User: The target is bacterial phosphoglycolate phosphatase.

Target sequence: MIIKEMKNILWDFDGVILDSMEVRDFGFKEIFKNFNEEQISLLIKYHRDNGGLSRYVKIRYFFETILNKDTTEKEINEYALKFSEIMRKELTNSQNLIMDSLNFIKQNHSNYNFHIVSGSDQEELRFLCHELNLSSYFISIHGSPIPKITLVKKLIKEHGYLSKETCLMGDSINDYEAAHSNGISFYAYNNKKLKEKGFNYIEEFKVFSFNT

Starting minibinder: KKITLELLEKIFDEEEKQREKEGYSEYYYDVSLDDFSKEELDQLLKFFAKKMKEEGADVDLEKDPQGLANVKEYMRKYLDFFKKKLDLSEEDQ

Computed backbone of the complex, before any changes:
């Protein structure tokens, strides 16, 4: 049996490196705090069910579907700016970092080629990585609006990576789909539903090794 | 007036060079899609769809609502810069 050596690790960000969901919930609650609590709760459910959709789509959904009111791109943009300001302020708190994965990253970044590939906004993502002192651990950082499948494909091609030496660490089925479409290994983390599906699953990075 | 592919490419390349120097842009979020005429918006949507296709994304503005949303997201990162440069180009005419 030939043991294949992993060299390249692509990292999802939200749910793997940063525990961001409650902070993002707070952002939506805050920008819409003058609206009915039941309407806000419907938006939070939509937001949580649709992690891959942008704040613009979610804000439009709030007005058009939840409130059943017409809106404009200008109105949506005004709320999106407020949300973004809250995110820049609140997500830079180091208590949001997932220390299990981050300790692995800190200990191993010189042994692997690390990249971030995320569904979140690329400019906000790069800002957060800079403010949280994460940027130096990664060769490159990529986010939306380019789809994750496309980001992975382009990254592998640009660096000449071998698929058999490359994996993606993620917490969602969208991460699996990005990995699978590109022929690279997927390791699931921080999501019991993915564990139940039989993926290679990391309980804790603290004891993780590719060879076992 | 006339918005050509060459003009849009020039504007895009200038902003990309500036972002390489600065790390990230401070221009997006001040200008919305509504600040453009329907004709300007149609041309910008087509231009940014082309840019996404060059990156390898599968984009169909007419039949894929998620694709349209992704193009709008990409476009929003550049709206302030494009509005400024397109307005200056019109004055030179």
């Amino acid at each position: 049996m030939i043991i294949k050596e992993m060299k390249n690790i692509l990292w999802d960000f939200d749910g793997v490196i940063l525990d961001s969901m409650e902070v993002r919930d707070f952002g939506f609650k805050e920008i819409f705090k003058n609206f009915n609590e039941e309407q806000i709760s419907l938006l939070i459910k939509y937001h949580r069910d649709n992690g891959g959709l942008s704040r613009y789509v979610k804000i439009r959904y709030f007005f058009e579907t939840i409130l059943n009111k017409d809106t404009t791109e200008k109105e949506i943009n005004e709320y999106a700016l407020k949300f973004s300001e809250i995110m820049r302020k609140e997500l830079t708190n180091s208590q949001n970092l997932i220390m299990d994965s981050l300790n692995f990253i800190k200990q191993n970044h010189s042994n692997y080629n690390f990249h971030i590939v995320s569904g979140s906004d690329q400019e906000e993502l790069r800002f957060l990585c800079h403010e949280l002192n994460l940027s130096s651990y990664f060769i490159s950082i990529h986010g939306s609006p380019i789809p994750k499948i496309t980001l992975v494909k382009k990254l592998i091609k640009e660096h000449g990576y071998l698929s058999k030496e490359t994996c993606l660490m993620g917490d969602s089925i969208n991460d699996y789909e990005a990995a699978h479409s590109n022929g690279i290994s997927f390791y699931a983390y921080n999501n019991k539903k993915l564990k139940e599906k039989g993926f290679n699953y990391i309980e804790e990075f603290k004891v993780f090794s590719f060879n076992t | 007036k006339k918005i050509t592919l060459e003009l849009l490419e020039k504007i895009f390349d200038e902003e990309e060079k500036q972002r390489e120097k600065e790390g990230y842009s401070e221009y997006y979020y001040d200008v919305s899609l509504d600040d453009f005429s329907k004709e300007e918006l149609d041309q910008l949507l087509k231009f940014f769809a082309k840019k996404m296709k060059e990156e390898g994304a599968d984009v169909d503005l007419e039949k894929d609502p998620q694709g349209l949303a992704n193009v709008k997201e990409y476009m929003r990162k550049y709206l302030d810069f494009f509005k400024k440069k397109l307005d200056l180009s019109e004055e030179d005419q």

Advisor: All structures and binding effects here are predictions from modelled interfaces, not measurements.

User: What does E26→F do in the binder?

Advisor: It is predicted to bind better than the start and becomes the incumbent. The starting design has no reliable docking position, so there are no old contacts to compare. Now F26, in a binder loop, rests against target R88 and F127. An aromatic ring probably suits the arginine's flat group and the neighboring phenyl ring.

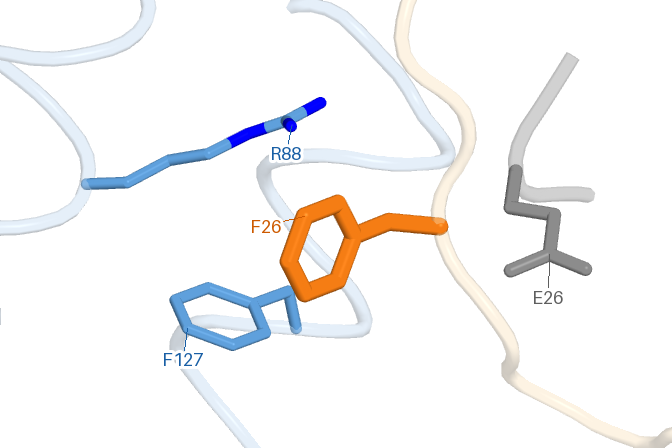
E26→F beside target R88 and F127, with the old binder laid onto the new pose, the old side chain gray, the new one orange and target residues blue. Here and below, any dashes link polar atoms that lie close in one sampled model; the description keeps to bonds found in a majority of the models.

User: With F26 kept, what about D34→K?

Advisor: That scores far below the incumbent. Binder loop residue D34 touches target E73 and hydrogen-bonds to the backbone of target E73 and K74. With lysine, the binder's placement becomes uncertain, plausibly because this side chain cannot accept those bonds.

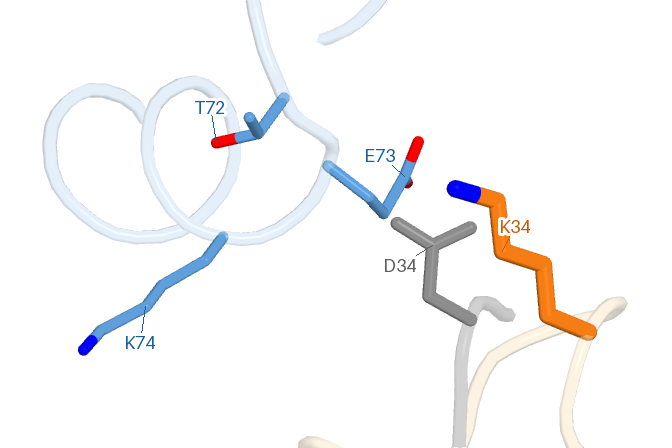
D34→K with target T72, E73 and K74.

User: And N70→H, in helix 3?

Advisor: The variant is predicted to bind worse. Binder N70 only grazes target P145 and P147, whereas histidine forms a hydrogen bond to the P145 backbone. The contacts don't explain the decline.

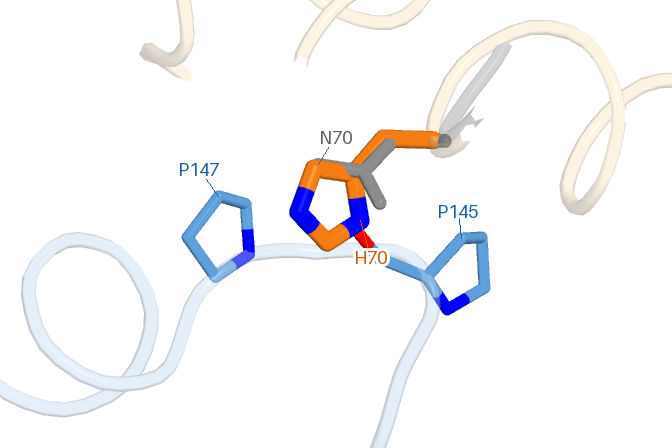
N70→H near target P145 and P147.

User: How does M52→F fare?

Advisor: It scores above the incumbent and is carried forward. From binder helix 2, methionine meets only target I146, while phenylalanine spreads across P145, I146 and P147. The broad ring likely covers this nonpolar loop more fully.

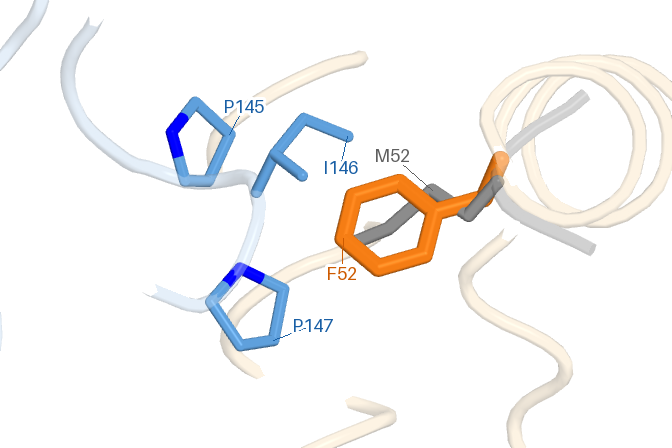
M52→F alongside target P145, I146 and P147.

User: What happens with S25→A?

Advisor: It scores about level, and the incumbent stays. Serine in this binder loop brushes target E123, and alanine has no lasting contact. Binder Y24 also leaves target F127, suggesting that neither contact matters much here.

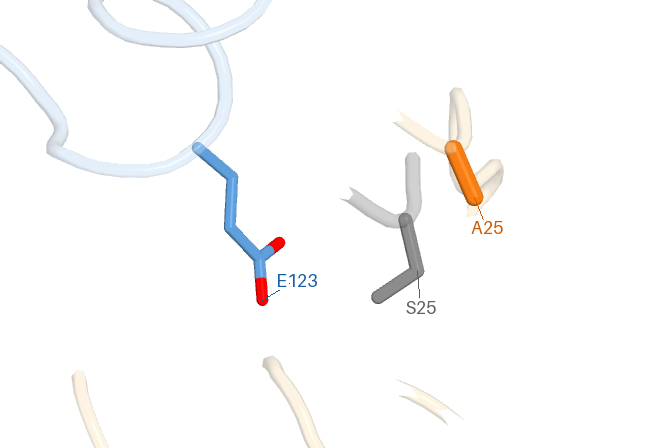
S25→A with target E123.

User: What about R19→Y, in helix 1?

Advisor: This one is predicted to bind far worse. Binder R19 lightly touches target E123, tyrosine finds no steady partner, and binder Y24 comes off target F127. Losing a positive charge near the glutamate may matter, but these small contact changes don't account for so large a drop.

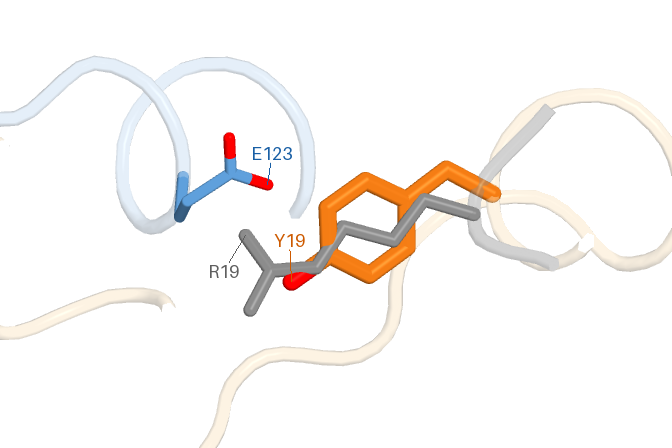
R19→Y with target E123.

User: How does the step K77→N turn out?

Advisor: It scores far below the incumbent. Binder K77, on helix 3, forms salt bridges with target D121 and E123 and lies against the latter. With asparagine, no dependable pose emerges. A short, neutral side chain presumably lacks both the reach and the charge for this acidic patch.

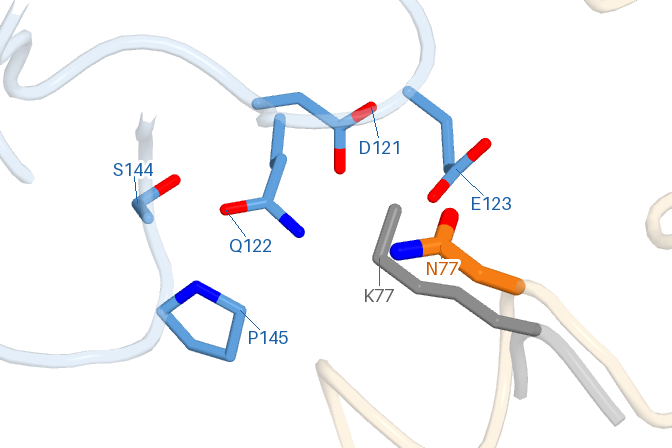
K77→N among target D121, Q122, E123, S144 and P145.

User: And D34→F + E55→N + Q66→D together?

Advisor: The combination is predicted to bind far worse. In the incumbent, binder D34 bonds to the target backbone, E55 on helix 2 leans on target I146 and pairs with K154, and Q66 on helix 3 skims target G52 and L53. The variant cannot be placed reliably. Removing the two interacting carboxylates is a plausible cause, but no single swap can be blamed.

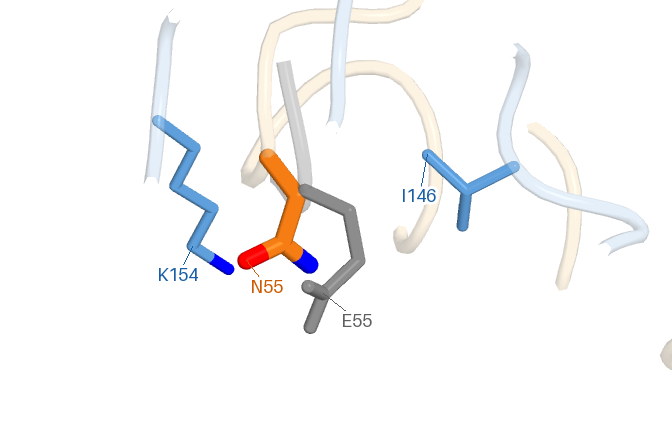
E55→N near target I146 and K154, with the variant laid onto the earlier design's pose.

User: What about S25→K + Y28→F + D30→T?

Advisor: This set scores above the incumbent, and all three loop swaps are kept. Binder Y28 touches and hydrogen-bonds to target R88; F28 gives up the bond but lies along target L81, S84, E85 and R88. Binder D30 only grazes target N77 and L81, while T30 bonds to N77 through its backbone and sits against L81. Binder K25 brushes target E123, as serine does, and also F127.

Elsewhere, binder Y24 loses target F127, and binder E73 no longer sits close to the like-charged target D121. Broader packing and less repulsion may both help, though the credit cannot be divided among the swaps.

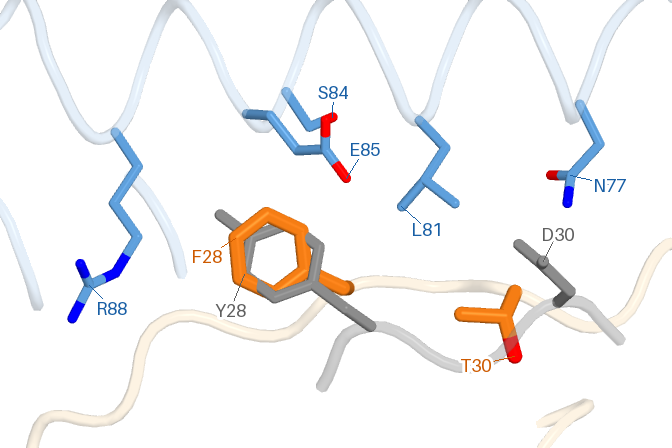
Y28→F + D30→T with target N77, L81, S84, E85 and R88.

User: Where does the step D34→L land?

Advisor: It scores far below the incumbent, so aspartate stays. Leucine still rests on target E73, but the hydrogen bonds to the backbone of target E73 and K74 are gone. The nearby loop contacts also shift: binder V31 replaces Y29 in making a backbone bond to target N77, and binder S32 moves from target N77 to E73. Like lysine and phenylalanine, leucine has no side-chain group to accept hydrogen bonds, which suggests that aspartate's bonds anchor this loop.

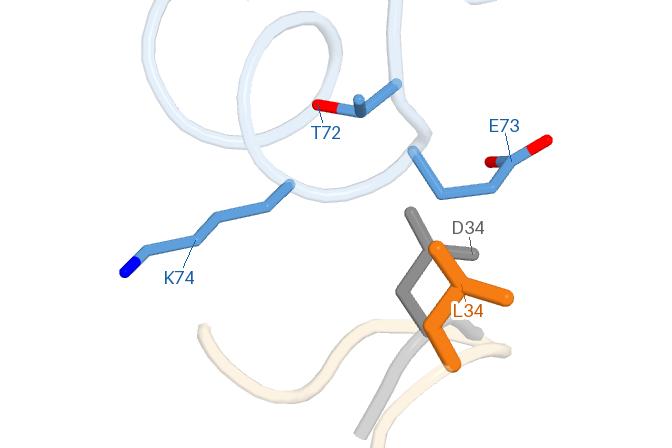
D34→L with target T72, E73 and K74.

User: What does G23→P do?

Advisor: It is predicted to bind better and joins the incumbent. Glycine has no stable target contact, and proline only just reaches target R126. However, binder R19 gains a salt bridge with target E123, and binder Y24 settles against target S135. Proline restricts the backbone, so it may hold the loop in a shape that positions these neighbors.

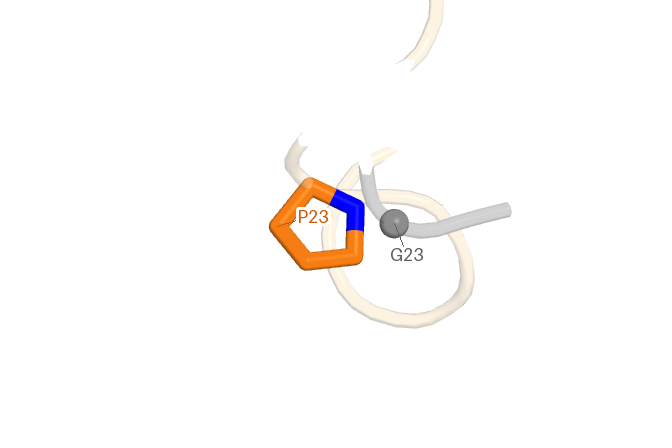
G23→P, with no target residue close enough to be drawn.

User: And R76→Q?

Advisor: That swap scores far below the incumbent. From helix 3, binder R76 rests on target Y56 and forms a salt bridge with target E73. Glutamine leaves the docking uncertain, probably because it is shorter and has no charge to pair with the glutamate.

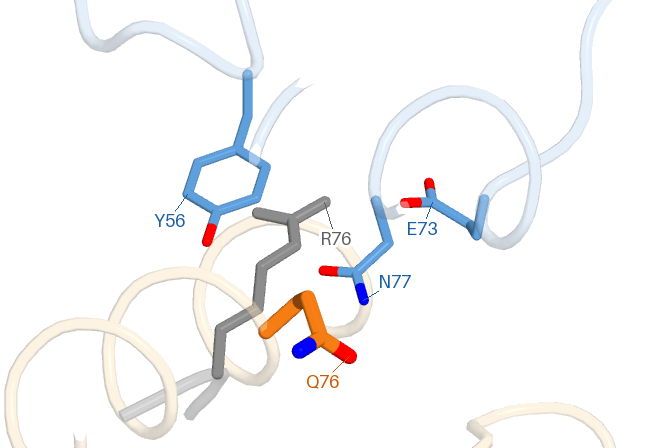
R76→Q near target Y56, E73 and N77, with the variant laid onto the earlier design's pose.

User: How does N70→D compare?

Advisor: Predicted binding is essentially unchanged, so N70 stays. Asparagine skims target P145 and P147, aspartate skims only P145, and binder A57 picks up a contact with P147. Given the histidine result, size may matter more than charge at this position.

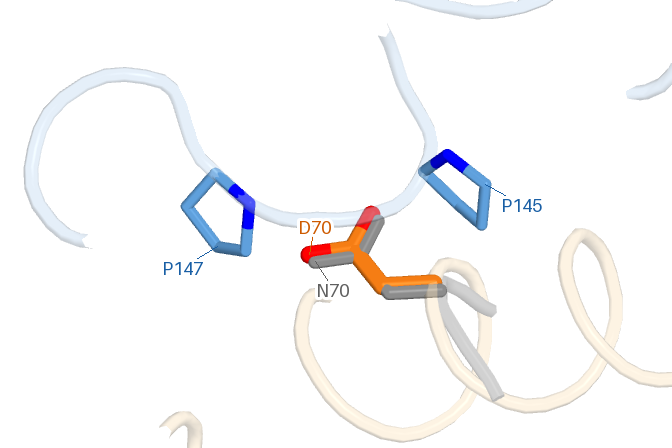
N70→D near target P145 and P147.

User: What happens with K77→Y?

Advisor: The design is predicted to bind far worse. Tyrosine keeps lysine's contact with target P145 but loses the salt bridges to D121 and E123. Binder F28 also parts from target S84, and binder T30 from target L81. Together with the asparagine result, this suggests that the site needs positive charge and that bulk is no substitute.

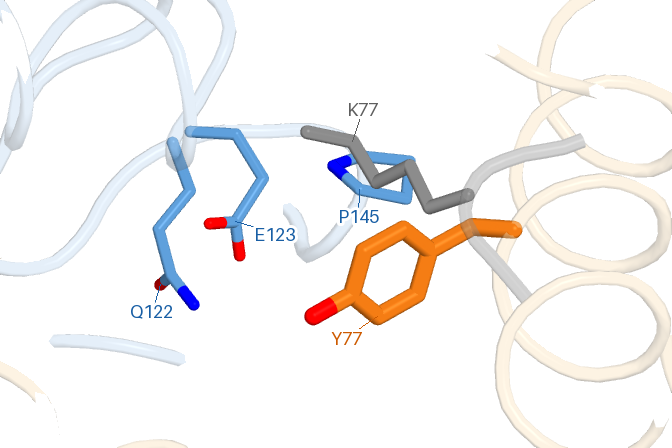
K77→Y with target Q122, E123 and P145, with the old binder laid onto the new pose.

User: What about Y24→D + Q66→H + E73→Q?

Advisor: Together they score far below the incumbent. Binder Y24 spans target R126, H130 and S135, whereas aspartate keeps only H130, albeit with a hydrogen bond. Binder E73, on helix 3, hydrogen-bonds to target S54; glutamine loses that bond while still lying against target S54, Y56 and P145. Binder position 66 grazes target L53 either way. The lost ring or the lost bond could be responsible, but this step doesn't separate the swaps.

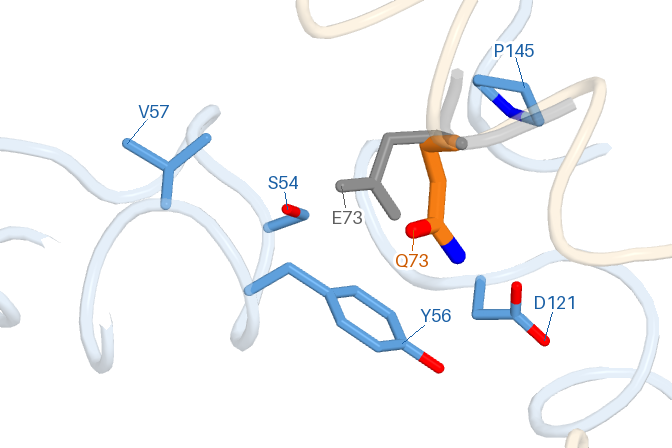
Binder E73→Q among target S54, Y56, V57, D121 and P145.

User: And P23→E?

Advisor: It is predicted to bind worse, so proline stays. The light touch on target R126 disappears, as does the salt bridge between binder R19 and target E123. That bridge is absent with both glycine and glutamate at position 23, which supports the idea that proline organizes this region.

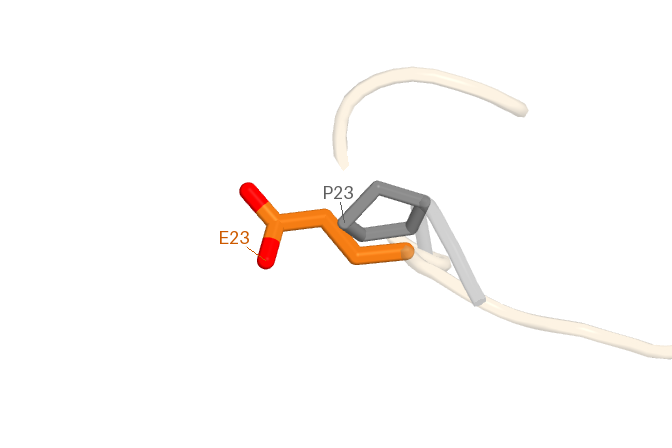
P23→E, with no target residue near enough to be shown.

User: Which design comes out best overall?

Advisor: The one carrying G23→P + S25→K + E26→F + Y28→F + D30→T + M52→F. It scores far above the start, and its interface is predicted with confidence.

Its sequence: KKITLELLEKIFDEEEKQREKEPYKFYFYTVSLDDFSKEELDQLLKFFAKKFKEEGADVDLEKDPQGLANVKEYMRKYLDFFKKKLDLSEEDQ

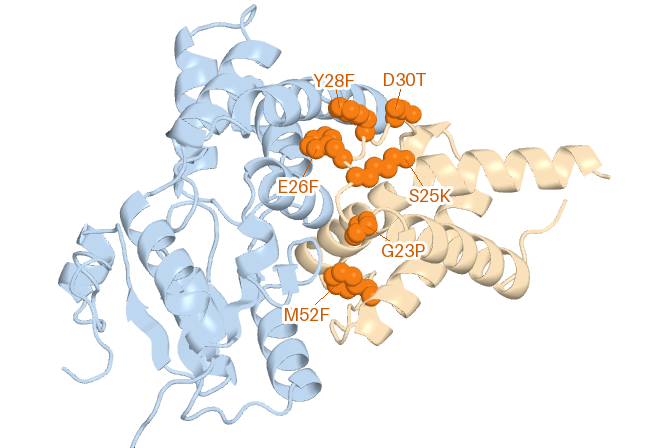
The whole final complex, with the target pale blue, the binder pale orange and side chains that differ from the start as orange spheres.

User: What does this target want from a binder?

Advisor: The predictions favor an aromatic binder loop laid over the target's helices: Y24 on R126, H130 and S135; F26 on S84, R88, E124 and F127; Y27 on E123; and F28 along the helix from L81 to R88. Proline at binder position 23 appears to support this arrangement, and the backbones of binder Y29 and T30 bond to target N77. At binder position 52, a ring is preferred to methionine for covering target P145, I146 and P147.

They also favor well-placed charges. Binder K77 pairs with target D121 and E123, binder R76 with target E73, binder R19 with target E123, and binder E55 with target K154. Binder D34 bonds to the backbone of target E73 and K74, and binder E73 to target S54, although binder E55 and E73 are changed only in combinations.

The swaps to avoid, by these predictions, are those that remove the positive side chains at binder positions 19, 76 and 77, the aspartate at 34 or the proline at 23. Added nonpolar bulk seems useful where it extends packing, and costly where it displaces a charged anchor.